# Nanobody mutations at the interface with a KEOPS complex subunit

The target is a KEOPS complex subunit from Candidatus Bathyarchaeota archaeon.

Target sequence: MGWLVRGLERATLKLKYPSRRIAEAIALAITPDNEKAPPGLRIETQIENSNLIASVYCERGLDSLTATLDDLLACIQAAERVLSATQHAQKASQL

Starting nanobody, numbered sequentially along the chain: QVQLQESGGGLVQPGGSLTLSCAASGYTISGWIVGWFRQAPGKENEGVAAISPNGNVTTYADSVKGRFTISRDNAKDTVYLRMNSLKPEDTAIYYCASVRYGLSRSRRLEYWGQGTQVTVSS

Predicted structure:
Amino acid sequence: MGWLVRGLERATLKLKYPSRRIAEAIALAITPDNEKAPPGLRIETQIENSNLIASVYCERGLDSLTATLDDLLACIQAAERVLSATQHAQKASQL
Amino acid sequence: QVQLQESGGGLVQPGGSLTLSCAASGYTISGWIVGWFRQAPGKENEGVAAISPNGNVTTYADSVKGRFTISRDNAKDTVYLRMNSLKPEDTAIYYCASVRYGLSRSRRLEYWGQGTQVTVSS
């Protein structure tokens, strides 16, 4: 596969949450300081209703994009566990 | 160099109060989700309370709602758990944890404290 980086690669994640405030809390934890990011890598987040939209912009090749997505998803899961653990305890009583 | 440290645990009578602190060193805790968790003997770790990076969102387990309050002072890199109306079933080791995504050397950042014992006993 020819994978010379000639332009911007982009990946977008859309995550649904129980409320807008929860989505905003996750967004705050996963939106890095892009001024300290490696050159050619930027992450932006938006909130749409109760959805978090995370976009990764990468000029560093597909391997770098993939690694960034993996790390970002792992962090999202950790943030959800921390913030939602108390909510999951409440929801677990419904099961 | 980088660590979370809980403090403020101890022995207290039922109905009493304690305030736990979770102090970050080696990093700035603003921008991080922080949660308090507890583990009682013979039980699984359970979430108690959590707070968003700017403090605008707080969540609580049903068992502590109305009695516990989580707060943060980002200027002091510290998160607090004020526990009122303590009950024997609140007896546990209390841990704090912080989570954030970073693009530097460590992309997923998750730190846990060592824990502080809270004992509620007559």

All structures and outcomes below are unverified predictions from a structural model, not measurements.

## 1. A to M at position 97

The mutant with A to M at CDR3 position 97 looks, in the model, like a better binder than the baseline (the best design so far, initially the starting nanobody). A97 has no lasting contact with the target, whereas M97 reaches target V82. The longer nonpolar side chain probably helps by covering this hydrophobic helix residue. Elsewhere, binder R100 gains a hydrogen bond to the backbone of target T31, while contacts with target I26 and A25 lapse. M97 is carried forward.

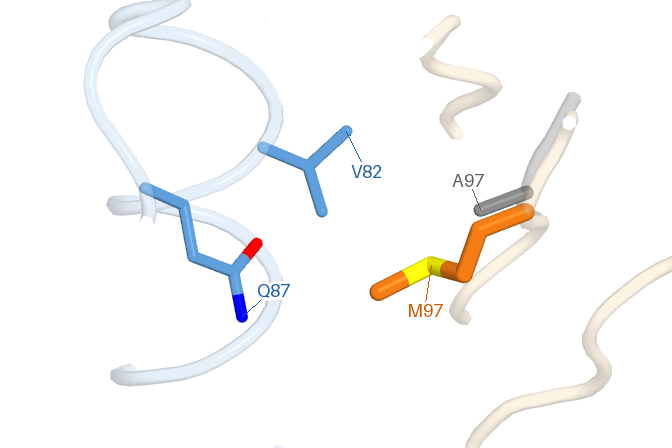
A to M at position 97 near target V82 and Q87, with the old side chain gray, the new one orange and target residues blue. Dashes in these pictures mark polar contacts in a single prediction; the text follows the consensus of the predictions, so the two can differ.

## 2. G to L at position 35 and L to S at position 103

The predicted effect of G to L at position 35 (CDR1) with L to S at position 103 (CDR3) is to weaken binding greatly. In the baseline, G35 grazes target V82, and L103 lies against target P32, A37, L41 and I43. The mutant cannot be placed reliably on the target, so its contacts are unknown. Leucine may crowd position 35, or serine may leave the nonpolar patch uncovered, but the two effects cannot be separated. Both mutations are discarded.

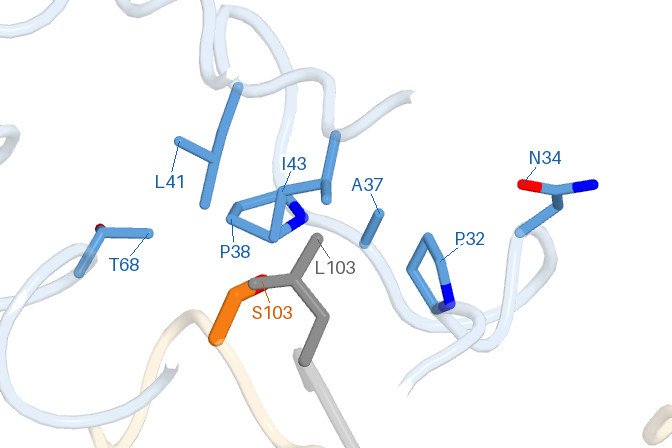
L to S at position 103, with target P32, A37, L41 and I43.

## 3. I to L at position 33 and Y to F at position 101

Benchmarked against the baseline, the mutant with I to L at position 33 (CDR1) and Y to F at position 101 (CDR3) ranks higher for predicted binding. L33 retains the contacts with target A29, A79, V82 and L83. F101 retains the backbone hydrogen bond to target A29 and the contacts with I30, I43, D71, L72 and C75, but leaves P32. Removing a hydroxyl may suit this largely nonpolar pocket, although the pose also shifts and neither mutation can be credited alone. Both are kept.

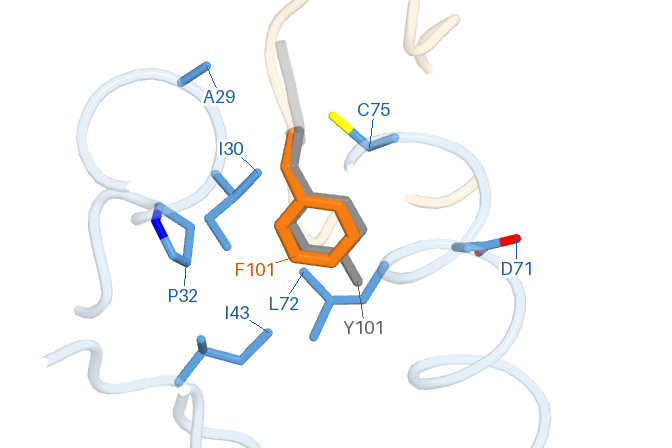
Y to F at position 101, with target A29, I30, I43, L72 and C75.

## 4. T to M at position 59

When T to M at position 59 is introduced into CDR2, predicted affinity falls. T59 forms a hydrogen bond with the backbone of target L83. M59 replaces it with nonpolar contacts to target I22 and L83, and binder F37 loses touch with target R81. A small polar residue may fit this site better than a long hydrophobic one. T59 stays.

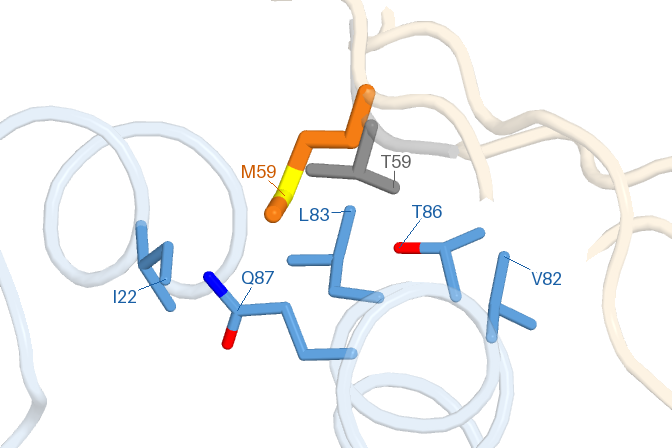
T to M at position 59, with target I22, V82 and L83.

## 5. R to Y at position 100 and L to N at position 109

Relative to the baseline, the CDR3 mutant with R to Y at position 100 and L to N at position 109 is predicted to bind worse. R100 brushes target A29 and C75, and Y100 only C75. L109 rests against target D71 and C75, whereas the polar N109 makes no persistent contact. Binder F101 also loses its backbone hydrogen bond to target A29, suggesting a disturbed loop. Either mutation could be responsible, and neither is kept.

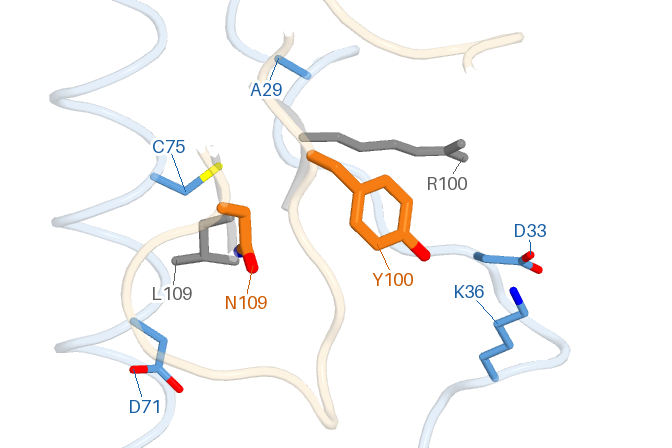
L to N at position 109 and R to Y at position 100, with target A29, D71 and C75.

## 6. P to G at position 53 and S to F at position 106

The mutant with P to G at position 53 (CDR2) and S to F at position 106 (CDR3) looks like a better binder than the baseline in the prediction. G53 keeps only a trace of the proline's contact with target L28. S106 contributes no regular contact, but F106 reaches target P38, L41 and T68, and binder R108 gains target A74 and C75. Burial of the new aromatic ring is a plausible cause, though the glycine may also contribute. Both mutations enter the baseline.

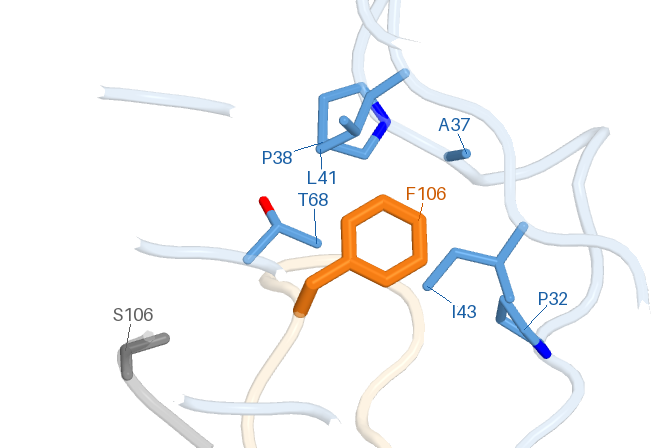
S to F at position 106 near target P38, L41 and T68, with the old binder superimposed on the new pose.

## 7. L to P at position 33 and N to G at position 56

Together, L to P at position 33 and N to G at position 56 (CDR2) are expected to weaken binding sharply. L33 covers target A79, V82 and L83, while P33 meets only A29. G56 preserves the backbone hydrogen bond that N56 makes to target R21. The binder also loses the hydrogen bond from F101 to target A29. Proline is the likelier cause, since it abandons the hydrophobic patch and constrains the backbone, but it is not tested alone. The baseline is unchanged.

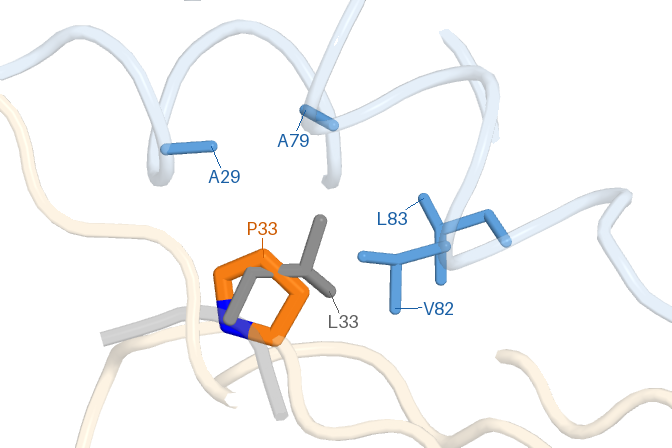
L to P at position 33, with target A29, A79, V82 and L83.

## 8. T to N at position 59

Compared with the baseline, T to N at position 59 ranks about equally for predicted binding. In this baseline, T59 only skims target I22, V82 and L83. N59 forms a hydrogen bond with the L83 backbone, but the cost of taking an amide out of water may cancel the benefit. A second small polar residue is thus tolerated where methionine is unfavorable. T59 is retained.

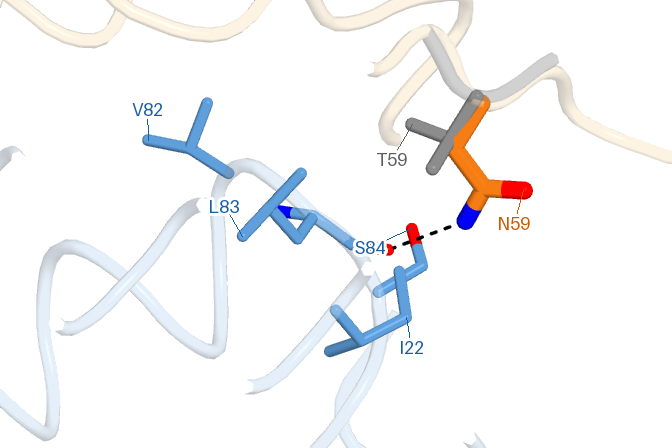
T to N at position 59, with target I22, V82 and L83.

## 9. R to K at position 100 and S to D at position 104

With R to K at position 100 and S to D at position 104 in CDR3, predicted affinity roughly holds. R100 lightly touches target L28, A29, T31 and C75, while K100 keeps the positive charge and forms hydrogen bonds with the backbone of L28 and T31. S104 grazes target K36 and P38, and D104 finds no stable partner, despite the nearby lysine. The mutations may each be neutral or may offset one another. Neither is adopted.

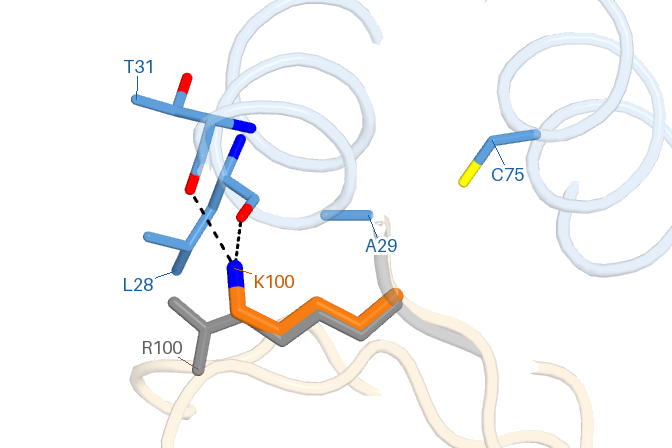
R to K at position 100, with target L28, A29, T31 and C75.

## 10. G to W at position 31 and R to Y at position 108

Relative to the baseline, G to W at position 31 (CDR1) with R to Y at position 108 (CDR3) is predicted to bind worse. G31 makes marginal contact with target L28 and A29, and the much larger W31 merely brushes L28. Y108 keeps the arginine's contacts with target A74 and C75 and adds A78. These contacts do not explain the decline. Both mutations are dropped.

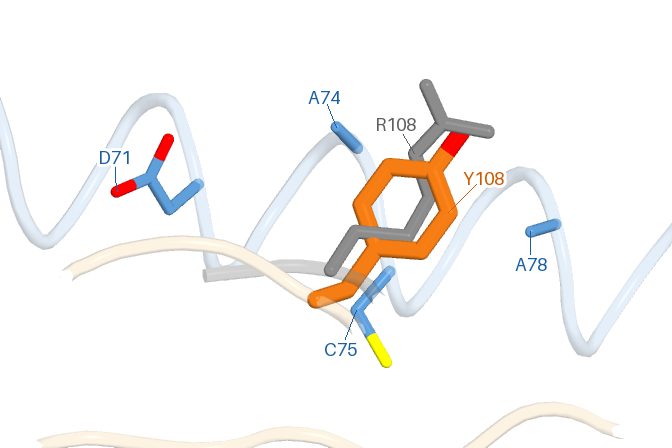
R to Y at position 108, with target A74, C75 and A78.

## 11. R to M at position 100

The mutant with R to M at position 100 looks like a far worse binder than the baseline in the model. Of the arginine's light contacts with target L28, A29, T31 and C75, methionine retains only the last. Binder F101 loses its hydrogen bond to target A29, F106 leaves target P38, and R108 leaves target A74. The hydrogen bond is also lost in the Y100 mutant but not in the K100 mutant, so a positive side chain here may help seat CDR3 against the target's backbone carbonyls. R100 remains.

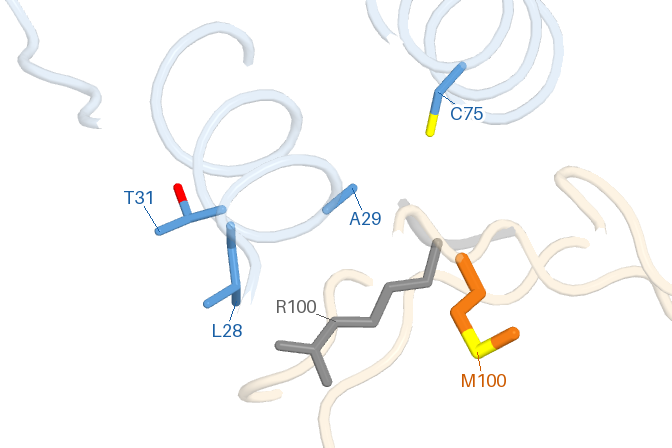
R to M at position 100, with target L28, A29, T31 and C75.

## 12. L to G at position 103

The computed effect of L to G at position 103 is to strengthen binding. In this baseline, L103 contacts only target P32. G103 gives up that contact, and binder F101 takes it over. With F106 now on the patch that leucine once covered, glycine may give the loop room to settle. The earlier S103 mutant lacks F106 and also carries L35, so it is not directly comparable. G103 is carried forward.

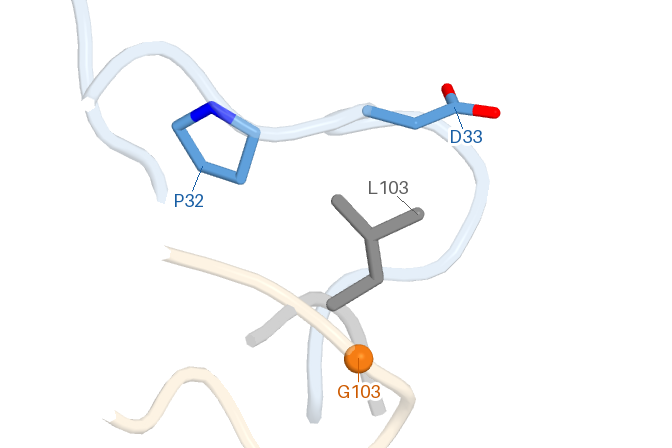
L to G at position 103, with target P32 and D33.

## 13. S to V at position 52

Benchmarked against the baseline, S to V at CDR2 position 52 ranks lower for predicted binding. S52 sits against target A25, and V52 touches both A25 and L28. The added contact does not account for the loss, though a branched side chain may fit poorly so close to the helix. S52 is kept.

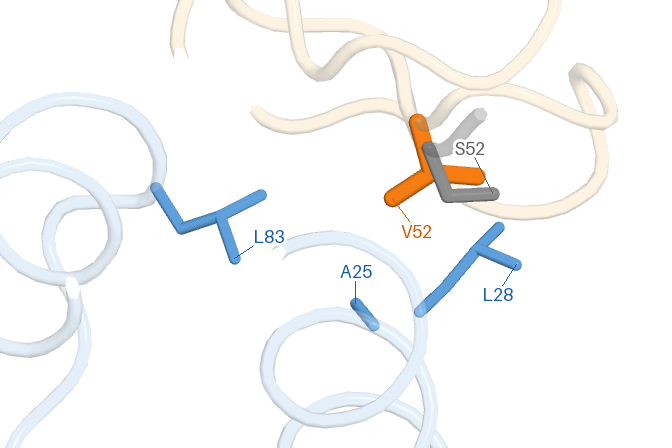
S to V at position 52, with target A25 and L28.

## 14. G to Y at position 35 and F to Y at position 106

When the binder receives G to Y at position 35 and F to Y at position 106, predicted affinity falls. G35 only grazes target V82, whereas Y35 presses against V82 and T86, and binder F37 and M97 both lose V82. F106 spans target P32, D33, A37, P38, L41 and I43. Y106 gains hydrogen bonds to N34 and the D33 backbone but loses L41. Crowding at V82 would fit both mutants with a large residue at position 35, although each carries a second mutation. The baseline stands.

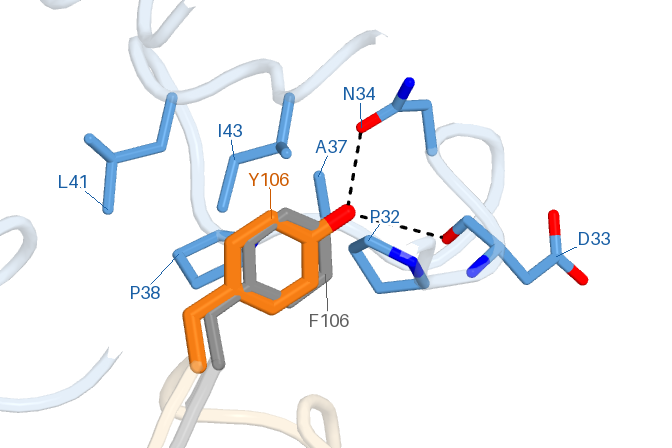
F to Y at position 106, with target P32, D33, N34, L41 and I43.

## 15. R to Y at position 107

Relative to the baseline, R to Y at CDR3 position 107 is expected to bind worse. R107 lies against target D71, while Y107 has no sustained contact, and binder R108 loses target A74. Removing a positive charge beside the acidic D71 may contribute. R107 is retained.

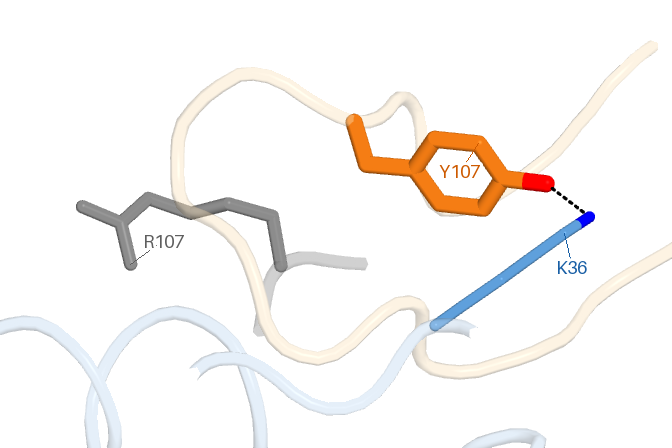
R to Y at position 107 near target K36, with the old binder superimposed on the new pose.

## 16. F to R at position 101

The mutant with F to R at position 101 looks like a much worse binder than the baseline in the prediction. R101 keeps target I30, P32 and C75 but loses I43, D71, L72 and the backbone hydrogen bond to A29. Binder F106 also detaches from target P32, A37 and P38. A charged side chain is probably costly in this hydrophobic pocket and appears to unsettle the rest of the loop. F101 stays.

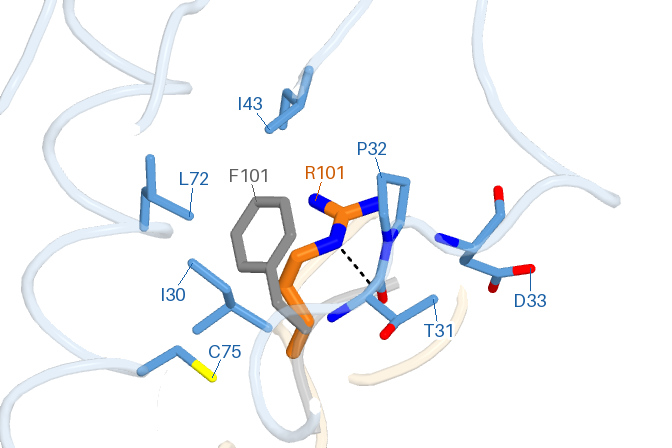
F to R at position 101, with target I30, P32, I43, L72 and C75.

## Final design and target preferences

The best design is mutant 12, which carries L33, G53, M97, F101, G103 and F106. It is predicted to bind far better than the starting nanobody, and its interface is modelled with confidence.

Final sequence: QVQLQESGGGLVQPGGSLTLSCAASGYTISGWLVGWFRQAPGKENEGVAAISGNGNVTTYADSVKGRFTISRDNAKDTVYLRMNSLKPEDTAIYYCMSVRFGGSRFRRLEYWGQGTQVTVSS

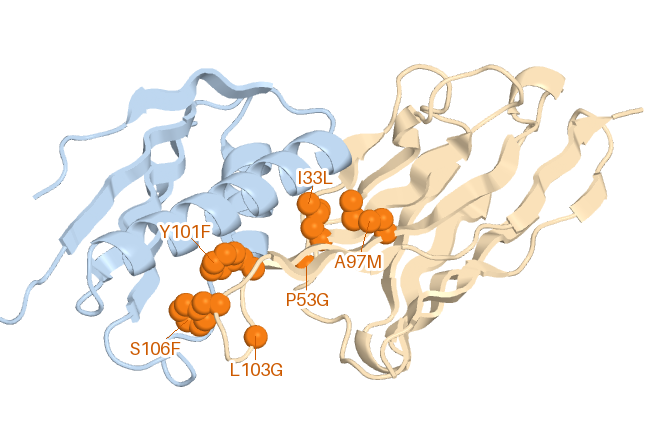
The final complex, with the target pale blue, the binder pale orange and side chains that differ from the start as orange spheres.

The predictions favor two aromatic anchors in CDR3. Binder F101 fills the pocket lined by target I30, I43, L72 and C75 and forms a backbone hydrogen bond with A29. Binder F106 covers target P32, A37, P38, L41 and I43, and with it in place glycine is preferred to leucine at position 103. A second hydrophobic region, around target V82, suits nonpolar side chains such as binder L33, F37 and M97.

Around these sites, the model favors positive charge at binder positions 100 and 107, serine at 52 and a small polar residue at 59. It argues against arginine at 101, methionine at 100 and, less certainly because they come only in pairs of mutations, proline at 33 and bulk at 35. Added contacts alone do not ensure better predicted binding, and the backbone hydrogen bond to target A29 appears only to be lost in mutants that rank lower.